Scientist: An arginine sits at the heart of this site, touched by all three heavy-chain loops of our antibody Fv. The target is a MerR family transcriptional regulator from Bacteroidota.

Target sequence: MSENQLITIEQICTNYGVPNSFIDSLREYELIEIITTSNVQCVHHDEVVHIEKMMRMYYDLNINMEGLDVVRRLLHQVETLQNEVNKLNNRLKNFEAI

Starting design: VH: QVQLQESGGGLVNLGGSMTLSCVASGFRIDLFQMSWVRQTPEKTLELVAAISDGFDEAYYPDTLKGRVTISRDNAKKTLYLQMSSLNFEDTALYYCARARLYYDILAYWGQGTTVTVSS VL: DIELTQSPPSLPVSLGDQVSISCRSSQSLLDSDGVNYLHWYLQKPGQSPKLVIYKASYRASGVPDRFSGSGSGTDFTLKISRVAAEDLGLYFCSQSFDSLPTFGSGTKLEIK

In silico complex, binder last:
């Protein structure tokens, strides 16, 4: 059940066909978190989905790194607000049951 | 490497005010959600305040609203907690914490600074 | 606020034992993205909390494979298959489902 999964930067570049310079740019803008293990640079495997989204925005939509930073933060804000709405709806259901 | 160092704790009088600081290194402080979490003498953990990544929306427990304020200074790489109207229940070890980029997981913690409220 | 009920509060063990710690949430922590926003921390004596398990079942970097997490929705379990001396301390569950994270009351894992 529990997973201890890291994927190397080399594996990401190979699997997705992106240059190391793209990953270096993501790191420079703090859009990924790099973990160094045994002198090998990795990311958490479960964060690969976020790298995939950034690749599509960068290469397919021509959004530059500064734009990716804004998009990541706006999407996080949307998720937070959606969770706040769900929390408030749960409170209303409990109140109405009284 | 991510490092967080709290300071500004100590002895404070009942009803007083104080400001805690957390100096951060190894990351851009404005790009991450950051939090103050305190540990009571009974060892329970309690969120005191959180500040959002880059838009500075602040979140507080209802029991603390109105007397705590979280803020940060990106130039000094420092997170602040201002507390007023201190009572005995505020006696705790105060941690500064930073979330990972995703899922709001508080993965990086400082060593803490102790606040003791006395009469 | 989302309440996390953690049990047991104290868990005396012998080294090599298998143990389980329970965390129950007052509401589901499973979001529409299929992720359970429930995490486990270990605080060793004199240290700050350290992440052990995140998203219910993922081991944090450097955490041995004797640690495992399971559960979904409202009921979660942390399991240690062979307790070592370095595993002793205070365990907390925590949720990041909403804007106001909360913590379980803690489970002290100690030598009996």
């Amino acid at each position: 059940m529990s997973e201890n999964q890291l994927i190397t930067i080399e594996q990401i570049c190979t699997n997705y066909g992106v240059p190391n310079s793209f990953i270096d740019s993501l790191r420079e803008y703090e859009l990924i978190e790099i973990i160094t293990t045994s002198n090998v640079q990795c990311v958490h495997h479960d964060e690969v989905v976020h790298i995939e989204k950034m690749m599509r925005m960068y290469y397919d939509l021509n959004i530059n790194m500064e734009g990716l930073d804004v998009v990541r933060r706006l999407l996080h804000q949307v998720e937070t607000l959606q969770n706040e709405v769900n929390k408030l709806n749960n409170r209303l259901k409990n109140f109405e049951a009284i | 490497q991510v490092q967080l160092q709290e300071s500004g704790g100590g002895l404070v009088n009942l009803g007083g005010s104080m400001t805690l600081s957390c100096v951060a290194s190894g990351f851009r402080i404005d790009l991450f959600q950051m939090s103050w979490v305190r540990q009571t003498p009974e060892k329970t953990l309690e969120l005191v305040a959180a500040i959002s990544d880059g838009f500075d929306e602040a979140y507080y427990p209802d029991t603390l609203k109105g007397r705590v304020t979280i803020s940060r200074d990106n130039a000094k790489k420092t997170l602040y907690l201002q507390m007023s109207s201190l009572n005995f229940e505020d006696t705790a070890l105060y941690y500064c914490a930073r979330a990972r980029l995703y899922y709001d997981i508080l993965a990086y913690w400082g060593q803490g600074t102790t606040v003791t409220v006395s009469s | 606020d989302i309440e996390l009920t953690q049990s047991p509060p104290s868990l005396p063990v012998s080294l090599g034992d298998q143990v389980s710690i329970s965390c129950r949430s007052s509401q589901s922590l499973l979001d529409s993205d299929g992720v359970n926003y429930l995490h486990w921390y270990l605080q060793k004596p004199g240290q700050s909390p350290k992440l052990v398990i995140y998203k219910a079942s993922y081991r944090a970097s450097g955490v041995p494979d004797r640690f495992s997490g399971s559960g979904s929705g409202t009921d979660f379990t942390l399991k240690i298959s062979r307790v070592a001396a370095e595993d002793l301390g205070l365990y907390f569950c925590s949720q990041s489902f909403d804007s106001l994270p909360t913590f379980g009351s803690g489970t002290k894992l100690e030598i009996k």

Colleague: That is Arg72, on a helix with Arg73 and His76, in a site that also has many acidic residues. Numbering runs sequentially along each chain, and residues without a chain label are the target's. Every structure and outcome here is computed, with no experimental check.

Scientist: True or false: heavy-chain Y102E/D104E with light-chain S61T is predicted to bind less tightly than the start.

Colleague: True, far less tightly. In CDR-H3, heavy-chain Tyr102 originally rests against Glu47, His50 and Arg72, and heavy-chain Asp104 hydrogen-bonds to His76. The variant cannot be placed reliably. Trading a ring for an acid near Glu47 may hurt, but three substitutions come together.

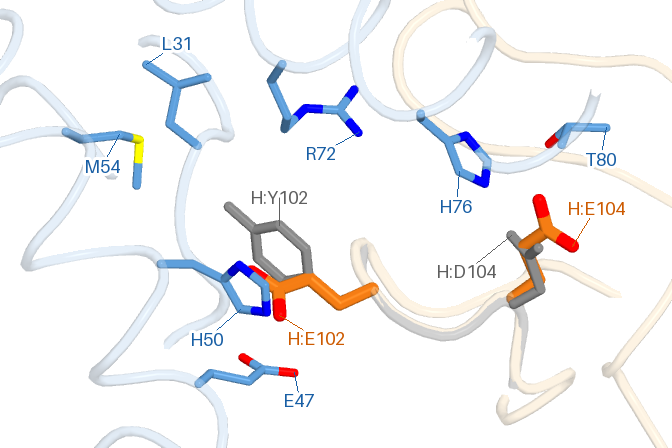
Heavy-chain Y102E/D104E overlaid on the earlier pose near Glu47, Arg72 and His76, with old side chains gray, new ones orange and target residues blue. Only one of the repeated predictions is pictured each time, with dashes for its possible hydrogen bonds; some don't hold up in repeat predictions, and the text doesn't count them.

Scientist: Would heavy-chain Y103L with light-chain S61G hold the target more firmly?

Colleague: No, less firmly, the predictions say. Heavy-chain Tyr103 lies against His50 and hydrogen-bonds to it, whereas leucine has no hydroxyl and only grazes Asp46. Light-chain residue 61 makes little contact either way, but light-chain Lys55 and Tyr58 lose their packing against Asp46.

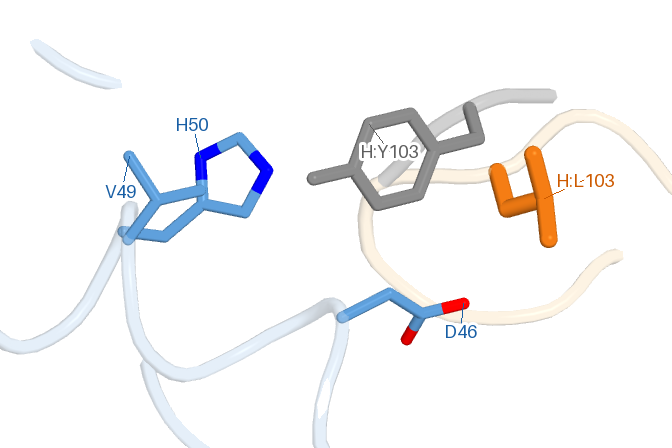
Heavy-chain Y103L beside Asp46 and His50.

Scientist: Would you expect heavy-chain F55H/R98N with light-chain D31N to destabilise the complex?

Colleague: Yes, severe destabilisation is predicted. Heavy-chain Phe55, in CDR-H2, covers Arg73 and Leu74, and heavy-chain Arg98 pairs with Glu33. Losing the hydrophobic ring or the charge could matter, though the variant gives no dependable structure to inspect.

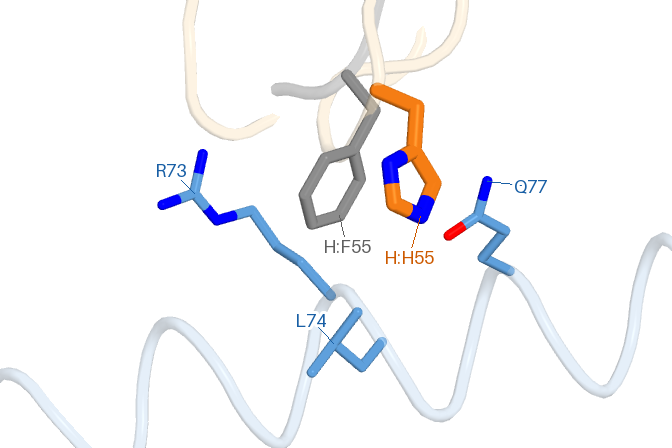
Heavy-chain F55H overlaid on the earlier pose near Arg73, Leu74 and Gln77.

Scientist: Would switching to heavy-chain L31K with light-chain Y37K/F97Y improve our hit?

Colleague: Yes, a predicted improvement, and it becomes the working design. Heavy-chain Lys31, in CDR-H1, keeps leucine's contacts with Glu30 and Arg72 and adds a salt bridge to Asp69, despite nearby Arg73. Light-chain Lys37 turns a hydrogen bond with Glu79 into a salt bridge, and light-chain Tyr97 adds a hydrogen bond to Asn86. Complementing the acids plausibly helps, though no substitution is tested alone.

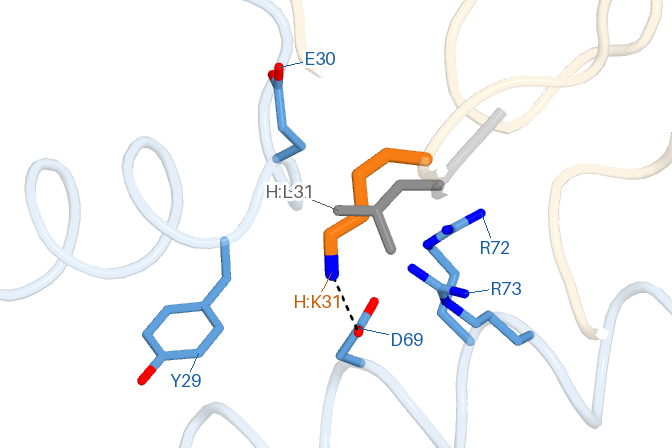
Heavy-chain L31K among Glu30, Asp69, Arg72 and Arg73.

Scientist: True or false: heavy-chain Y102I with light-chain Y54W is predicted to bind less tightly than the working design.

Colleague: False; modelled binding is roughly equal, so neither is kept. Isoleucine gives up tyrosine's contacts with Leu31, His50 and Arg72 and sits against His44 and Glu47. The larger light-chain Trp54, a framework residue, leans on His44 and may compensate.

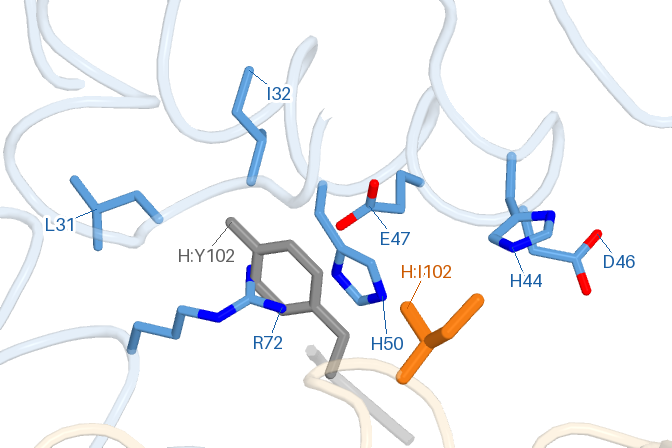
Heavy-chain Y102I with Leu31, His44, Glu47 and Arg72.

Scientist: Would heavy-chain K31W/R100T with light-chain D98Y give a firmer hold?

Colleague: No, the predicted hold is much weaker. All three original residues form salt bridges: heavy-chain Lys31 with Asp69, heavy-chain Arg100 with Asp46 and Glu47, and light-chain Asp98 with Lys87. Neutral replacements cannot supply these, which may be why no convincing arrangement emerges.

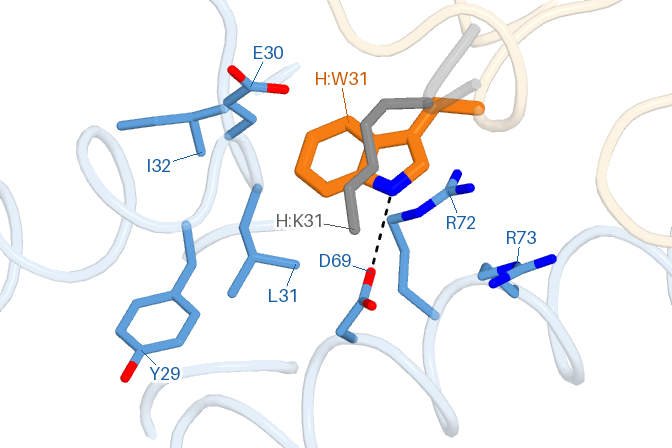
Heavy-chain K31W near Glu30, Asp69 and Arg73.

Scientist: Should we expect heavy-chain F32S/F55Y to destabilise the complex?

Colleague: Yes, it is likely destabilised. The small heavy-chain Ser32 loses the ring's contact with Glu30, and heavy-chain Tyr55 lies against Arg73 instead of Leu74 and Gln77. Heavy-chain Lys31 also loses contacts, so either loop could be responsible.

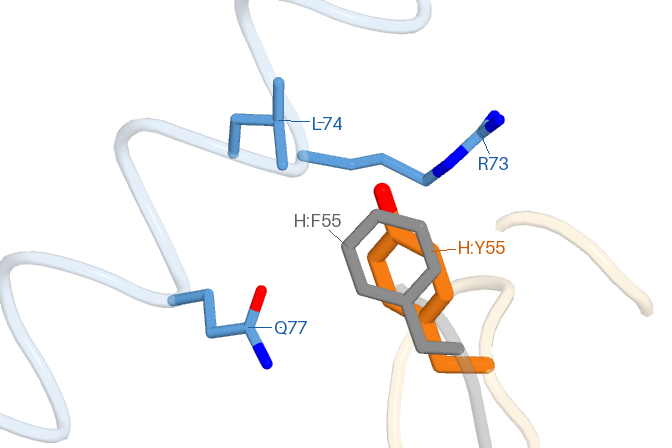
Heavy-chain F55Y beside Arg73, Leu74 and Gln77.

Scientist: Would adopting heavy-chain L101D with light-chain D98N improve our hit?

Colleague: No, a large predicted setback, with no trustworthy placement. Heavy-chain Leu101 nestles against Leu31, Ile32, Glu33 and Arg72, and aspartate probably suits that partly hydrophobic, partly acidic patch poorly. The light-chain substitution also removes the charge that pairs with Lys87.

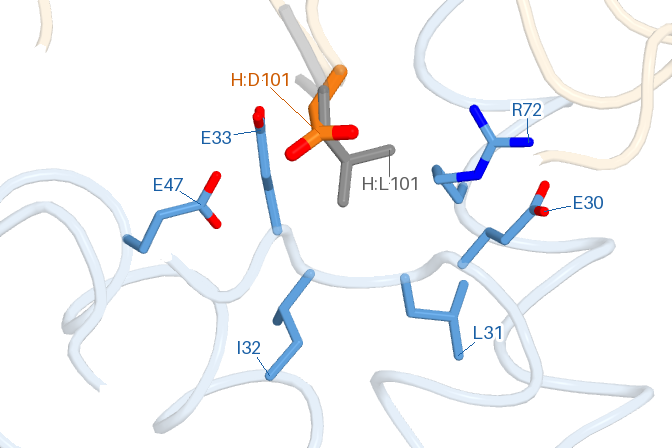
Heavy-chain L101D with Leu31, Ile32, Glu33 and Arg72.

Scientist: True or false: heavy-chain D30S with light-chain S99G weakens predicted binding.

Colleague: False; it stays about level, and the working design stands. Heavy-chain residue 30 loses its salt bridge to Arg73, and light-chain residue 99 its hydrogen bond to Glu84. These may be cheap to lose, or new light-chain packing against His45 and Asn83 may offset them.

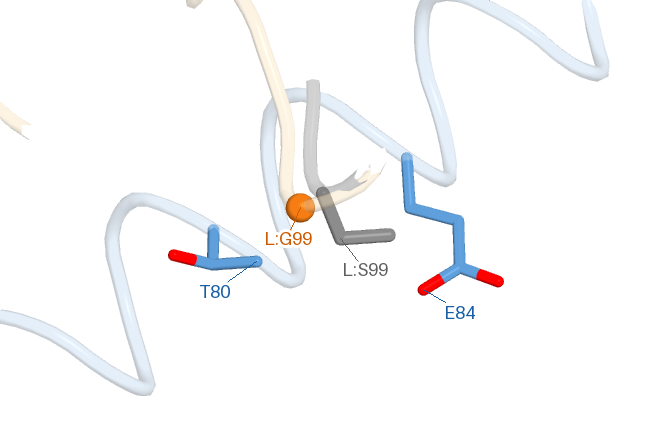
Light-chain S99G near Thr80 and Glu84.

Scientist: With heavy-chain Y102G and light-chain Y97D, would the antibody hold on more firmly?

Colleague: No, far less firmly in the prediction. Glycine has no side chain to replace heavy-chain Tyr102 against Leu31, Glu47, His50 and Arg72. In CDR-L3, light-chain Asp97 merely brushes Asn83 and Asn86, where tyrosine makes hydrogen bonds. Both lost rings may contribute.

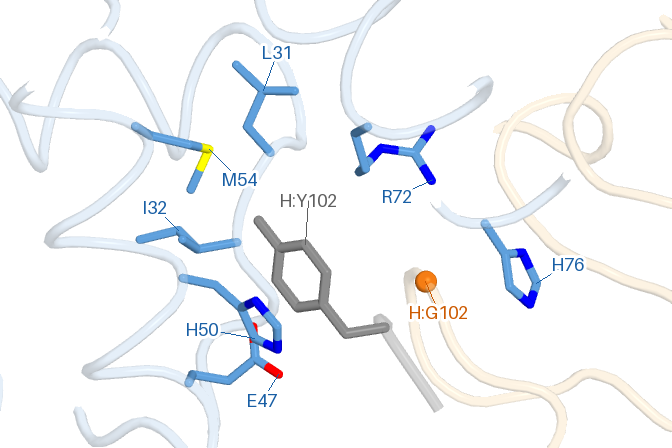
Heavy-chain Y102G among Leu31, Glu47, His50 and Arg72.

Scientist: Would you expect heavy-chain Y103E with light-chain D31N to destabilise the complex?

Colleague: No, it is likely stabilised, and both carry forward. In CDR-L1, light-chain Asn31 keeps the hydrogen bond to Asn83 while removing a negative charge beside Glu79. Heavy-chain Glu103 loses tyrosine's His50 contacts and sits near the like charges of Asp46 and Glu47, so its own contacts do not explain the gain. Relief at Glu79 may help, as may new contacts from heavy-chain Tyr102 to Asp69 and Arg73.

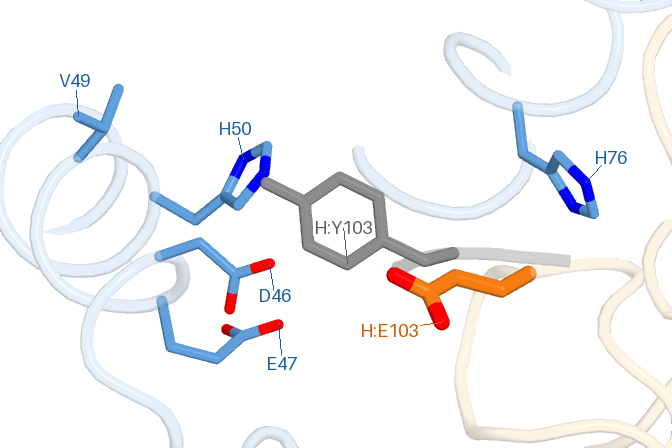
Heavy-chain Y103E beside Asp46, Glu47 and His50.

Scientist: Would moving to heavy-chain D53E with light-chain S57Y improve our hit?

Colleague: No, the predicted change is lateral, and neither is kept. The longer acid in CDR-H2 preserves the hydrogen bond to His76 and exchanges a backbone bond to Arg73 for packing. Light-chain Ser57 only skims Gln5, and tyrosine finds no lasting partner.

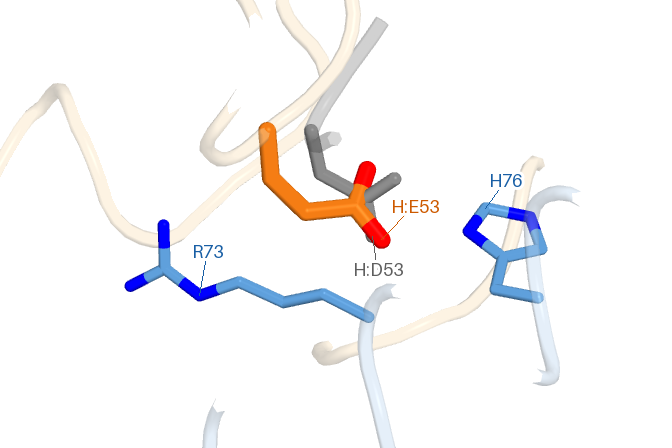
Heavy-chain D53E with Arg73 and His76.

Scientist: True or false: heavy-chain F32Y with light-chain A60Y is predicted to bind less tightly.

Colleague: False; predicted binding is tighter, making this the working design. Neither old side chain has a steady contact at this stage. Heavy-chain Tyr32 now meets Glu30 and hydrogen-bonds to it, as its added hydroxyl allows, while light-chain Tyr60 reaches from CDR-L2 to His44. Heavy-chain Arg28 and Arg100 also gain salt bridges to Glu30 and Glu47, respectively. Either tyrosine, or both, could account for the gain.

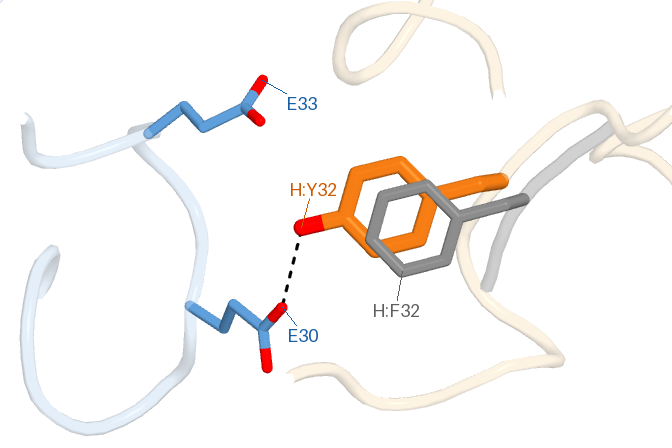
Heavy-chain F32Y near Glu30 and Glu33.

Scientist: Would heavy-chain K31R/F55E grip the target more firmly?

Colleague: No, the computed grip is far weaker. Heavy-chain Arg31 retains the bridge to Asp69, but heavy-chain Glu55 loses the packing against Leu74 and Gln77, and nearby heavy-chain Asp53 sheds contacts too. That points to the missing ring without isolating it.

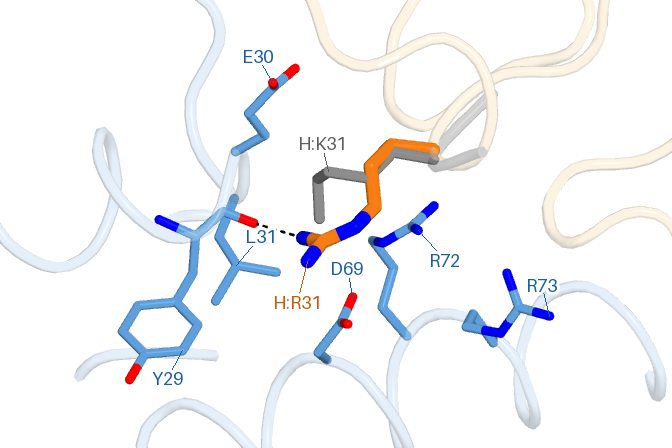
Heavy-chain K31R among Tyr29, Glu30 and Asp69.

Scientist: Is heavy-chain Y32M/D104F/Y108N likely to destabilise the complex?

Colleague: Yes, greatly, according to the prediction. Heavy-chain Tyr32 and Asp104 hydrogen-bond to Glu30 and His76, respectively, and heavy-chain Tyr108 grazes Glu33. None of the replacements keeps a steady contact, and the two hydrophobic ones seem poor matches for those polar partners.

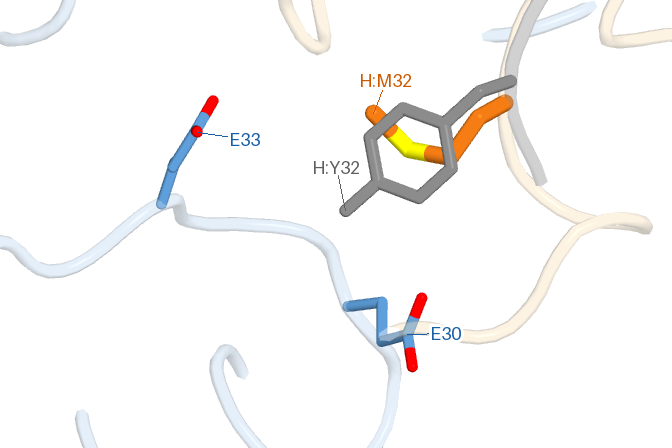
Heavy-chain Y32M beside Glu30 and Glu33.

Scientist: Would swapping in heavy-chain Y102M with light-chain Y58V/S61E improve our hit?

Colleague: No, a major setback is predicted. Methionine keeps contact with Arg72 but loses tyrosine's packing against Leu31 and Arg73 and its hydrogen bond to Asp69. The light-chain positions meet Gln5 and Ile35 as before, so the heavy-chain substitution is the likelier cause.

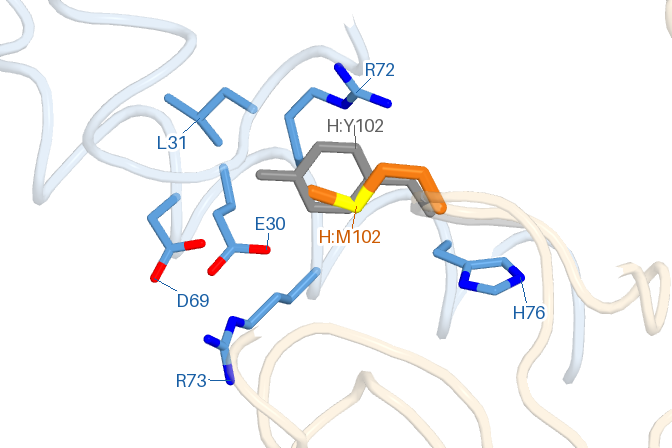
Heavy-chain Y102M with Leu31, Asp69, Arg72 and Arg73.

Scientist: Which design comes out best overall?

Colleague: The one carrying heavy-chain L31K/F32Y/Y103E and light-chain D31N/Y37K/A60Y/F97Y. It is predicted to be far better than the start, with a confidently modelled interface.

Final design: VH: QVQLQESGGGLVNLGGSMTLSCVASGFRIDKYQMSWVRQTPEKTLELVAAISDGFDEAYYPDTLKGRVTISRDNAKKTLYLQMSSLNFEDTALYYCARARLYEDILAYWGQGTTVTVSS VL: DIELTQSPPSLPVSLGDQVSISCRSSQSLLNSDGVNKLHWYLQKPGQSPKLVIYKASYRYSGVPDRFSGSGSGTDFTLKISRVAAEDLGLYFCSQSYDSLPTFGSGTKLEIK

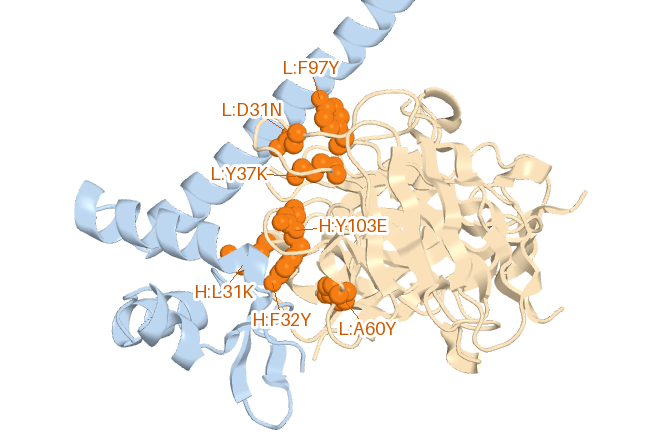
The final complex, with target pale blue, antibody pale orange and side chains that differ from the start as orange spheres.

Scientist: So what does this target want from a binder?

Colleague: The predictions favor a hydrophobic and aromatic centre: heavy-chain Leu101 against Leu31 and Ile32, heavy-chain Tyr102 against Arg72 and Arg73, and heavy-chain Phe55 against Leu74. Around it they favor positive charges facing acids, with heavy-chain Lys31 at Asp69, heavy-chain Arg98 at Glu33, heavy-chain Arg100 at Asp46 and Glu47, and light-chain Lys37 at Glu79. Tyrosines suit heavy-chain position 32 and light-chain positions 60 and 97, and acids suit the positions facing His76 and Lys87.

They disfavor putting acids or glycine in that centre, or removing several salt bridges together. Charge matching is only a guide, since heavy-chain Glu103 is tolerated near Asp46, and isoleucine can replace heavy-chain Tyr102 in one combination. Every variant combines substitutions, so each single-position preference remains an inference.